Designing a nanobody against small, acid-soluble spore protein I

The surface this nanobody covers on small, acid-soluble spore protein I, from Bacillales, is mostly helical. A stretch rich in glutamate and aspartate lies beside a hydrophobic patch of isoleucine and leucine.

The target sequence: MDLNLRHAIMQNVANNTKEQLEDTIEDAIQRGEEKYLPGLGVLFEAIWNHASEQQKDEMLATLEQAVKQQA

The starting nanobody: QVQLVESGGGLVQAGGSLRLSCAASGSDISFYRMGWYRQAPGKQRELVAAIRPGGRTNYADSVKGRFTISRGNAKNTVYLQMNSLSVEDTAVYYCAARERKPGPGFGQTDYTDYWGQGTQVTVSS

Co-folded model of the target and the binder:
């Protein structure tokens, strides 16, 4: 992913409240267009980089279940 | 663009129950954040309950465990089930819809809010 894109996405959401961030995530998922995937990826990266070890374990447990359902 | 019409208000004794309905027309509300607000005389309008397009709900602390918001997308309608009512719940209840449109960039969202005319709920002791 281009460093300029990561920076642009983080700047766009820098002042978003928790509610606005939830809107952003849900809108990107609901619309389902590939152009929103980089934004979702950047947000996940931000979450991961600031999460505690317990939060990471909980996220990984959920992710493991989600990817198994695709099989 | 969206029209909201509340119904189901009225007089009820304390401890009783009431179910409010908000019928929407003009757009499919399954894509909107829907909410119930209330305003008692001399007080500011406050959020009571909200439901997001994905189904997540949130409630004011004063109504948690007593009130339930739900939506019937096939009927384009949002409901508020109110149980264990008390005189402090007396207010005009408003249905609201929040339309979200993506702005020019990721995470830039334009909001438009639509309001109903309100329905009176009066709880007698």
């Amino acid at each position: 992913m281009d460093l300029n894109l990561r920076h642009a996405i983080m700047q766009n959401v820098a002042n978003n409240t928790k509610e606005q961030l939830e809107d952003t995530i849900e809108d990107a998922i609901q619309r389902g267009e590939e152009k929103y995937l980089p934004g979702l990826g950047v947000l996940f990266e931000a979450i991961w980089n600031h999460a505690s070890e317990q939060q990471k374990d909980e996220m990984l447990a959920t992710l493991e279940q989600a990817v198994k359902q695709q099989a | 663009q969206v029209q909201l019409v509340e119904s189901g208000g009225g007089l009820v004794q304390a401890g009783g129950s009431l179910r409010l309905s908000c019928a929407a027309s003009g757009s499919d509300i399954s894509f909107y954040r829907m909410g119930w607000y209330r305003q008692a005389p001399g007080k500011q309008r406050e959020l009571v309950a909200a439901i997001r397009p994905g189904g997540r709900t949130n409630y004011a602390d004063s109504v948690k465990g007593r009130f339930t918001i739900s939506r019937g997308n096939a009927k384009n309608t949002v409901y508020l089930q109110m149980n264990s009512l008390s005189v402090e719940d007396t207010a005009v209840y408003y249905c609201a819809a929040r339309e979200r449109k993506p702005g020019p960039g990721f995470g830039q969202t334009d909001y438009t809010d639509y309001w109903g005319q309100g329905t009176q709920v009066t709880v007698s002791s």

All structures and binding effects here are computed, not measured. Numbering is sequential along each chain rather than by an antibody scheme. Each step mutates the running best, initially the starting nanobody, in its binding loops: CDR1, CDR2 and CDR3.

Step 1 makes p.Phe106Trp, p.Gly107Ser and p.Tyr111Ser in CDR3. Phe106 rests on the hydrophobic patch (target Ile9, Thr24, Gly39, Leu40 and Leu43) and makes a backbone hydrogen bond to target Asn12. Gly107 skims target Asn12, Val13, Asn16 and Thr24, while Tyr111 hydrogen-bonds to target Asp23. Does the target gain a stronger partner?

Prediction: No, a weaker one. No reliable pose emerges, though the larger residues at 106 and 107 may crowd the patch.

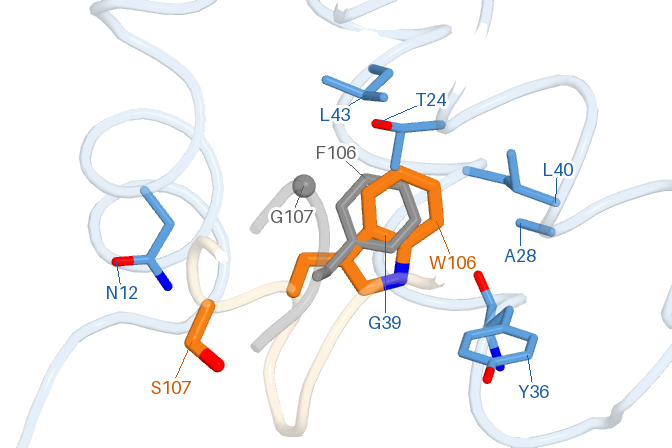
Binder p.Phe106Trp and p.Gly107Ser near target Asn12, Thr24 and Leu40, with old side chains gray, new ones orange and target residues blue. Only one of the repeated predictions is pictured each time, with dashes for its possible hydrogen bonds; the text follows the consensus of the predictions, so the two can differ.

Step 2 combines p.Pro53Asp in CDR2 with p.Arg98Lys and p.Phe106Met in CDR3. Pro53 grazes target Glu26, Arg98 grazes target Glu19, and Phe106 covers the patch. Is binding tighter, looser or the same?

Prediction: Looser. The placement is uncertain, but aspartate could be repelled by the acidic stretch, and methionine lacks a flat ring for packing.

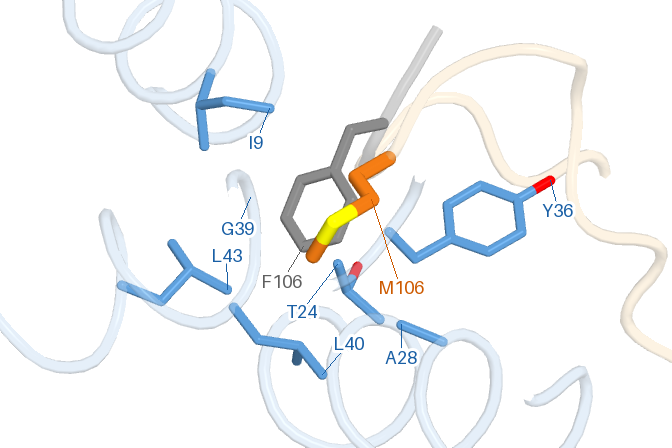
Binder p.Phe106Met among target Ile9, Tyr36 and Leu40.

Step 3 introduces p.Arg56Asn, p.Pro102Tyr and p.Gln108Asp. Arg56 in CDR2 forms a salt bridge with target Glu22; in CDR3, Pro102 leans on target Arg31 and Gln108 on target Asn12. Would this be a poorer binder?

Prediction: Yes, a poorer one. Without a dependable pose, losing arginine's charge is just one plausible cause.

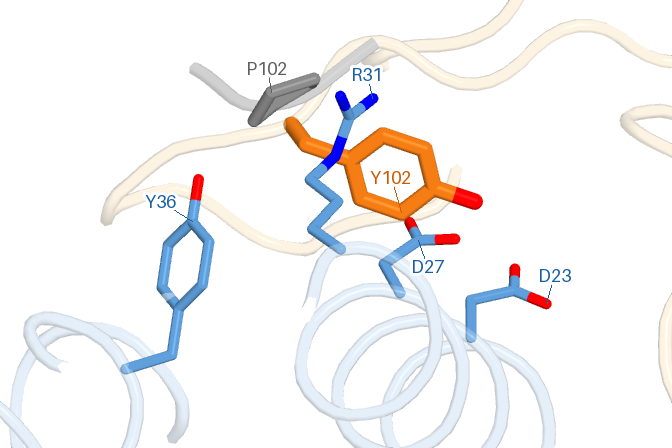
Binder p.Pro102Tyr, laid onto the earlier design's pose, near target Asp27, Arg31 and Tyr36.

Step 4 makes p.Phe31Met, p.Arg33Lys and p.Phe106Asn. In CDR1, Phe31 brushes target Gln30 and Arg33 pairs with target Glu19; Phe106 sits on the patch. Do these mutations disrupt association?

Prediction: Yes, association is disrupted. The new contacts are unclear, though polar asparagine probably suits a greasy surface poorly.

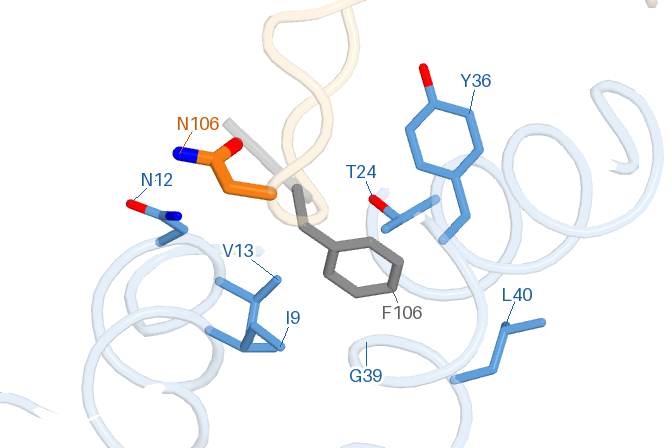
Binder p.Phe106Asn beside target Ile9, Val13 and Leu40.

Step 5 tries p.Arg56His, p.Pro102Tyr and p.Gly107Tyr. Arg56 pairs with target Glu22, Pro102 meets target Arg31, and Gly107 skims target Thr24 and nearby residues. Is the result a stronger partner?

Prediction: No, a weaker one. It finds no convincing placement, perhaps because the bulky tyrosines reshape CDR3.

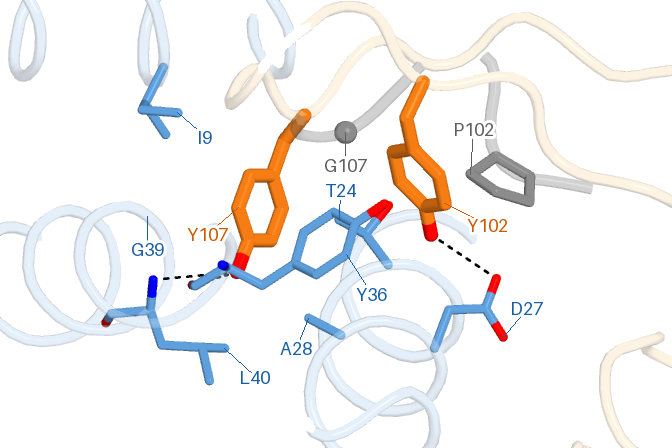
Binder p.Gly107Tyr and p.Pro102Tyr near target Thr24, Asp27 and Tyr36.

Step 6 brings p.Phe31Tyr, p.Arg56Leu and p.Gly107Ala. Phe31 and Gly107 make only glancing contacts, while Arg56 bridges to target Glu22. What is the verdict: tighter, looser or the same?

Prediction: Looser, so the starting nanobody remains the running best. The pose is unresolved, but leucine cannot form a salt bridge, and alanine may restrict the loop.

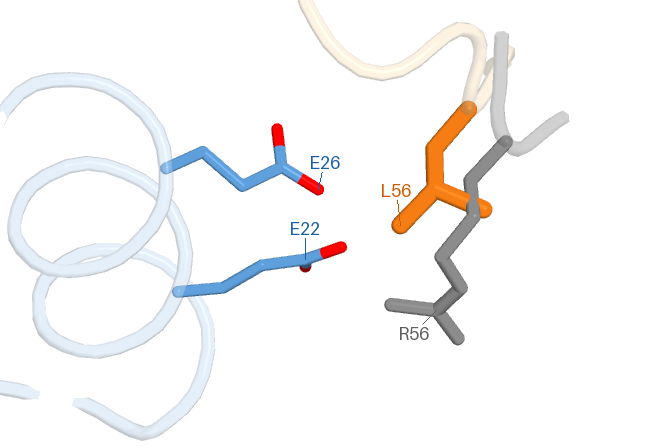
Binder p.Arg56Leu opposite target Glu22 and Glu26.

Step 7 pairs p.Arg100Tyr with p.Thr109Leu in CDR3. Arg100 forms a salt bridge with target Asp23, and Thr109 scarcely reaches target Thr24. With both mutations present, would the nanobody bind more poorly?

Prediction: No, it binds better and becomes the running best. Tyr100 hydrogen-bonds to target Asp23 and makes a backbone hydrogen bond to target Arg31, while Leu109 lies against target Asp23 and Asp27. This fit apparently outweighs losses elsewhere: salt bridges from Arg33 to target Glu19 and Arg52 to target Glu26, and binder Tyr111's hydrogen bond.

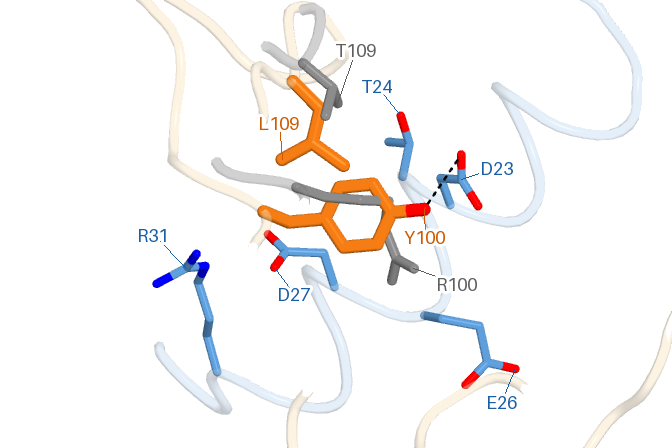
Binder p.Arg100Tyr and p.Thr109Leu near target Asp23, Asp27 and Arg31.

Step 8 makes p.Pro53Ile, p.Tyr100Arg and p.Gln108Gly. Pro53 now grazes target Gln30, Tyr100 bonds to target Asp23 and Arg31, and Gln108 rests on target Asn12. Is association disrupted?

Prediction: Yes, it is weakened. Ile53 meets target Glu26 and Gln30, and Arg100 bridges to target Asp27, but Gly108 makes no lasting contact and Leu109 trades target Asp23 and Asp27 for Gln20. The lost CDR3 contacts may matter more than the gains.

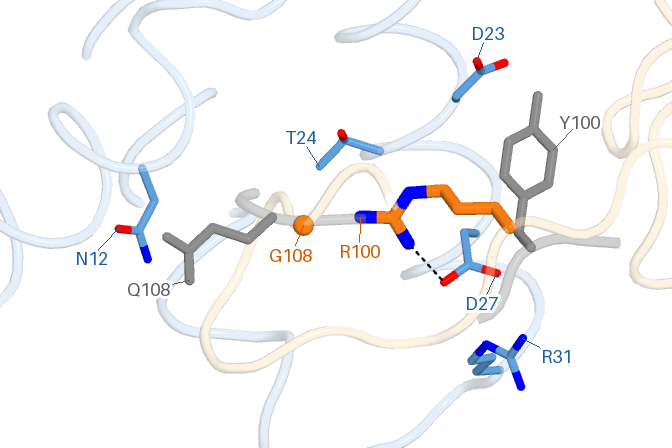
Binder p.Tyr100Arg and p.Gln108Gly near target Asn12, Asp23 and Asp27.

Step 9 tests p.Pro53Gln and p.Phe106Ile. Pro53 lightly touches target Gln30, and Phe106's patch now includes target Tyr36. Does this give the target a stronger partner?

Prediction: No, a far weaker one, with no trustworthy pose. Isoleucine is hydrophobic too, so shape may matter at 106, although the glutamine could share the blame.

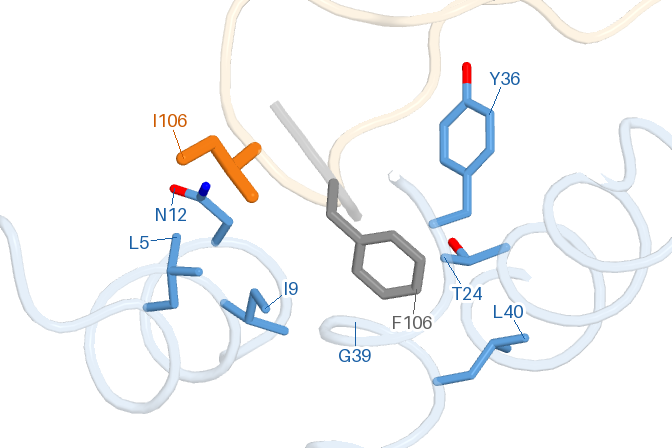
Binder p.Phe106Ile among target Ile9, Tyr36 and Leu40.

Step 10 combines p.Arg56Gly, p.Pro102Tyr and p.Phe106Ile, replacing residues that touch target Glu22, target Arg31 and the patch, respectively. Tighter, looser or unchanged?

Prediction: Much looser. The binder cannot be placed reliably; removing a salt bridge and the ring together probably weakens both sides of the site.

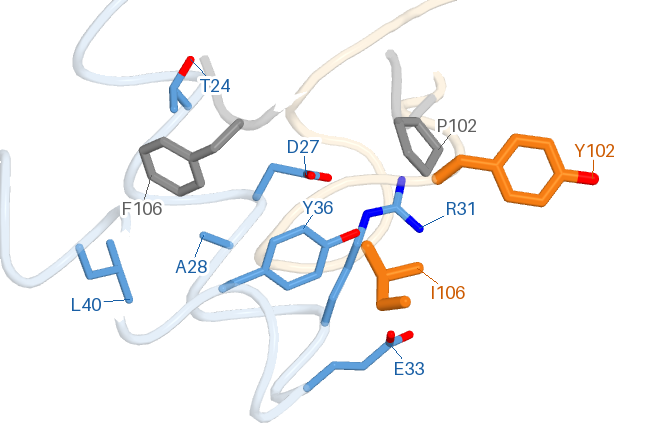
Binder p.Phe106Ile and p.Pro102Tyr, laid onto the earlier design's pose, near target Arg31, Tyr36 and Leu40.

Step 11 introduces p.Phe31Thr, p.Phe106Ser and p.Leu109Arg. Phe31 brushes target Gln30, Phe106 occupies the patch, and Leu109 lies along target Asp23 and Asp27. Would these make a poorer binder?

Prediction: Yes, a far poorer one. Its contacts are unresolved, but small, polar serine would likely leave the patch uncovered.

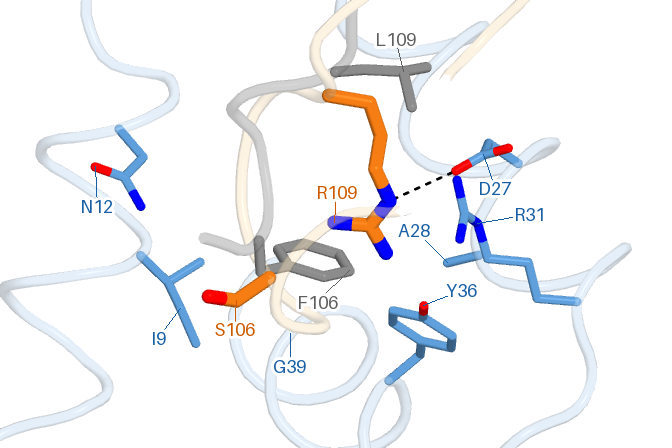
Binder p.Phe106Ser and p.Leu109Arg near target Ile9, Asp27 and Tyr36.

Step 12 makes p.Pro53Leu, p.Arg56Asn and p.Phe106Trp. Pro53 grazes target Gln30, Arg56 pairs with target Glu22, and Phe106 covers the patch. Does association suffer?

Prediction: Yes, severely. No clear pose results; an oversized ring and a missing charge are both possible causes.

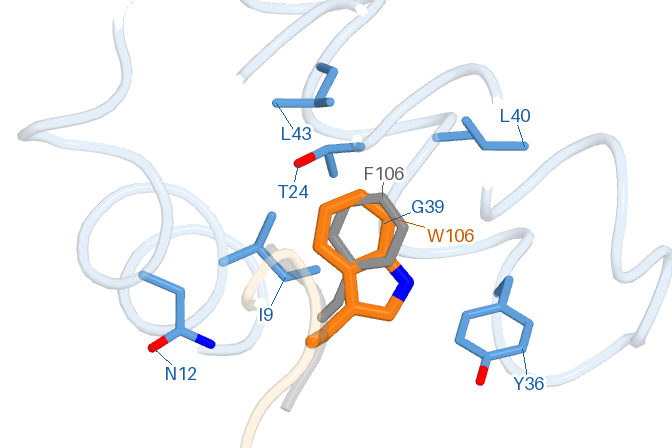
Binder p.Phe106Trp beside target Ile9, Leu40 and Leu43.

Step 13 brings p.Phe31Tyr, p.Asn58Lys and p.Lys101Arg, one in each loop. Phe31 just reaches target Gln30, Asn58 has no consistent contact, and Lys101 skims target Arg31. Is this a stronger partner than the running best?

Prediction: Yes, a stronger one, and all three mutations carry forward. Tyr31 settles against target Gln30 and Lys58 forms a salt bridge with target Glu19, while Arg101 stays peripheral. Added positive charge facing the acidic stretch plausibly helps. Tyr31 also appears in step 6, so it does not guarantee a gain.

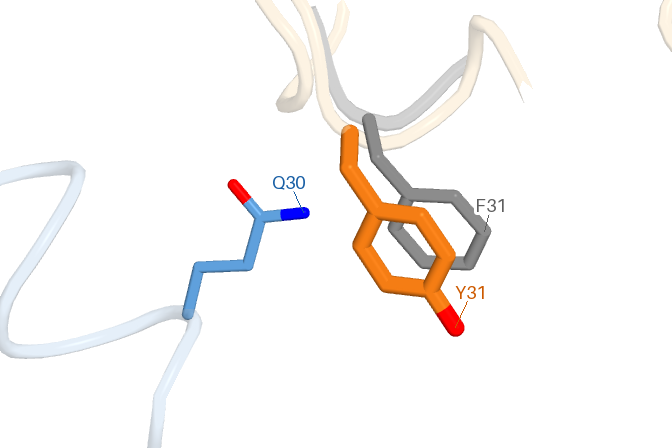
Binder p.Phe31Tyr beside target Gln30.

Step 14 tries p.Arg52Thr in CDR2 with p.Gly105Glu and p.Asp110Ser in CDR3. Arg52 bridges to target Glu22 and Asp23, Gly105 grazes target Asn12, and Asp110 has no stable contact. Is binding tighter, looser or the same?

Prediction: Tighter, and this becomes the running best. Thr52 hydrogen-bonds to target Glu26 and Glu105 to target Asn12, while Ser110 makes no lasting contact. Binder Pro53 now rests on target Glu26, and binder Arg33 takes over the bridges to target Glu22 and Asp23, which may explain why Arg52 can be spared.

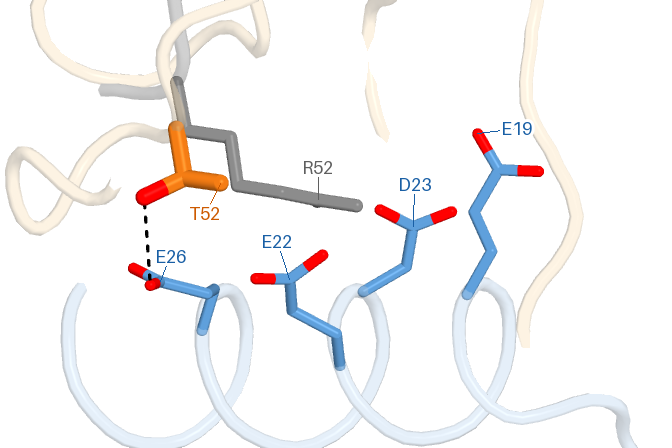
Binder p.Arg52Thr near target Glu22, Asp23 and Glu26.

Step 15 combines p.Tyr31Gln, p.Pro53Lys and p.Arg56Tyr. Tyr31 meets target Gln30, Pro53 meets target Glu26 and Gln30, and Arg56 pairs with target Glu22. Suppose all three change: is the binder poorer?

Prediction: Yes, far poorer, and its placement is doubtful. The new lysine seemingly cannot make up for removing the arginine and changing the packing residues.

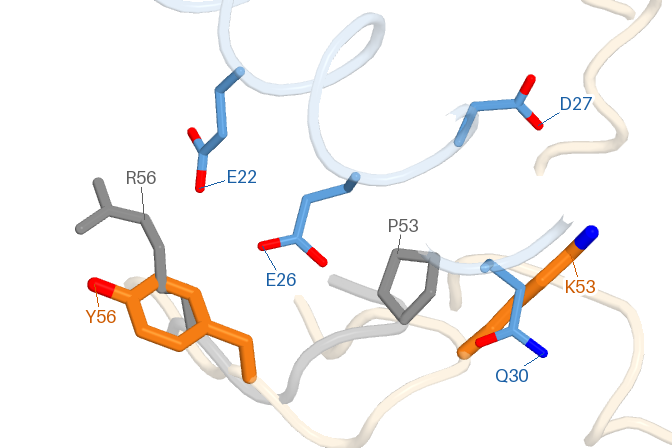
Binder p.Pro53Lys and p.Arg56Tyr near target Glu22, Glu26 and Gln30.

Step 16 makes p.Lys58His, p.Tyr100Arg and p.Ser110Asp. Lys58 now bridges to target Glu22, Tyr100 contacts target Asp23, Asp27 and Arg31, and Ser110 has no regular partner. Do these disrupt association?

Prediction: Yes, greatly. Arg100 bridges to target Asp23 and Glu26, but His58 loses contact, Arg33 loses its bridge to target Asp23, and Thr52 and Pro53 stop packing against target Glu26. The arginine may compete for acids that other binder residues already engage.

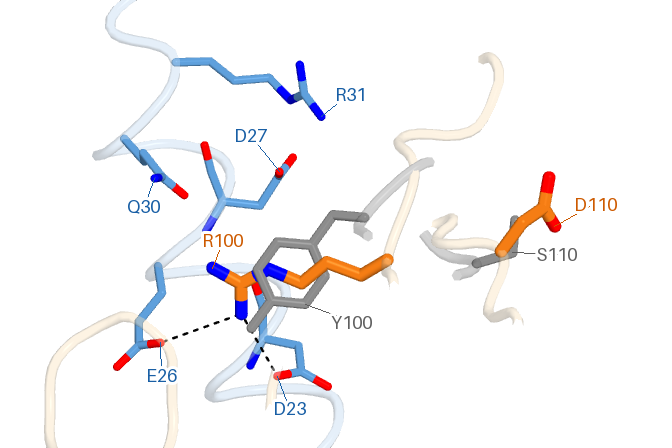
Binder p.Tyr100Arg and p.Ser110Asp near target Asp23, Glu26 and Arg31.

Step 17 introduces p.Arg56Ser, p.Tyr100Lys and p.Phe106Trp. Arg56 pairs with target Glu22, Tyr100 bonds to target Asp23 and Arg31, and Phe106's patch now extends to target Ala28. Does the target get a stronger partner?

Prediction: No, a far weaker one. With three interface residues changed and no credible pose, the cause cannot be singled out.

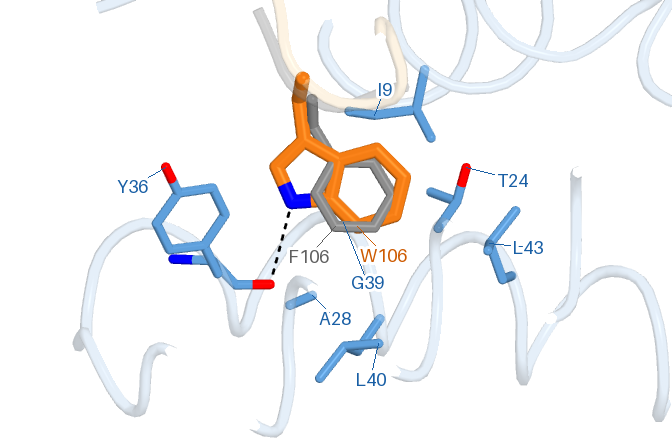
Binder p.Phe106Trp among target Ala28, Tyr36 and Leu40.

Step 18 pairs p.Tyr31Phe with p.Gln108Glu. Tyr31 lies against target Gln30, and Gln108 against target Asn12. Tighter, looser or the same?

Prediction: Looser. Phe31 keeps its contact, but Glu108 only brushes target Asn12, and binder Phe106 no longer packs against target Ala28. Extra negative charge near an acidic surface may shift CDR3.

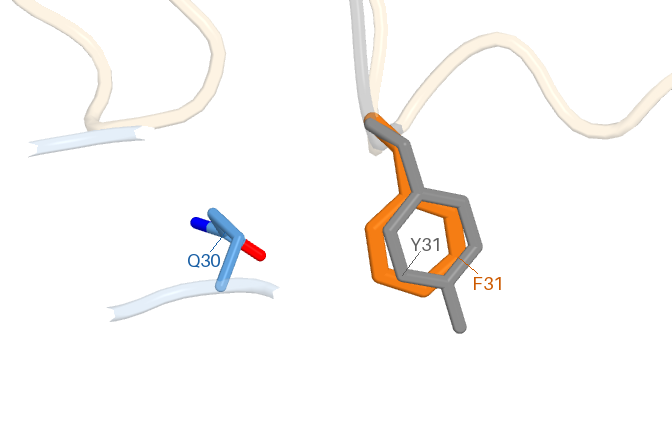
Binder p.Tyr31Phe beside target Gln30.

The overall best is the design from step 14, carrying p.Phe31Tyr, p.Arg52Thr, p.Asn58Lys, p.Arg100Tyr, p.Lys101Arg, p.Gly105Glu, p.Thr109Leu and p.Asp110Ser. It is predicted to bind far better than the start, with moderate confidence in the modelled interface.

Its sequence: QVQLVESGGGLVQAGGSLRLSCAASGSDISYYRMGWYRQAPGKQRELVAAITPGGRTKYADSVKGRFTISRGNAKNTVYLQMNSLSVEDTAVYYCAAREYRPGPEFGQLSYTDYWGQGTQVTVSS

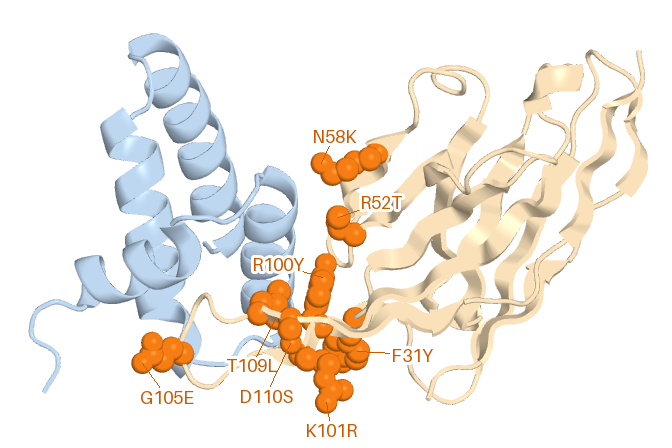
The whole final complex, with the target pale blue, the binder pale orange and side chains that differ from the start as orange spheres.

What does this target want from a binder? Mutations always arrive in groups here, so single-position lessons are inferences. Over the hydrophobic patch, the predictions favor phenylalanine at binder position 106: every variant with tryptophan, methionine, isoleucine, asparagine or serine there fares worse. Nearby, they favor keeping binder Pro102 and a tiny Gly107, with polar Glu105 and neutral Gln108 meeting target Asn12.

Across the acidic stretch, the predictions favor well-placed positive charge. Binder Arg33, Arg56, Lys58 and Arg98 together cover target Glu19, Glu22 and Asp23. Further along, they favor neutral side chains that pack or hydrogen-bond: binder Thr52 and Pro53 at target Glu26, binder Tyr100 and Leu109 at target Asp23 and Asp27, and binder Tyr31 at target Gln30. The binder changes they argue against are replacing Phe106 or Arg56, enlarging Gly107, and trading Tyr100 for arginine or lysine simply because the surface opposite is acidic.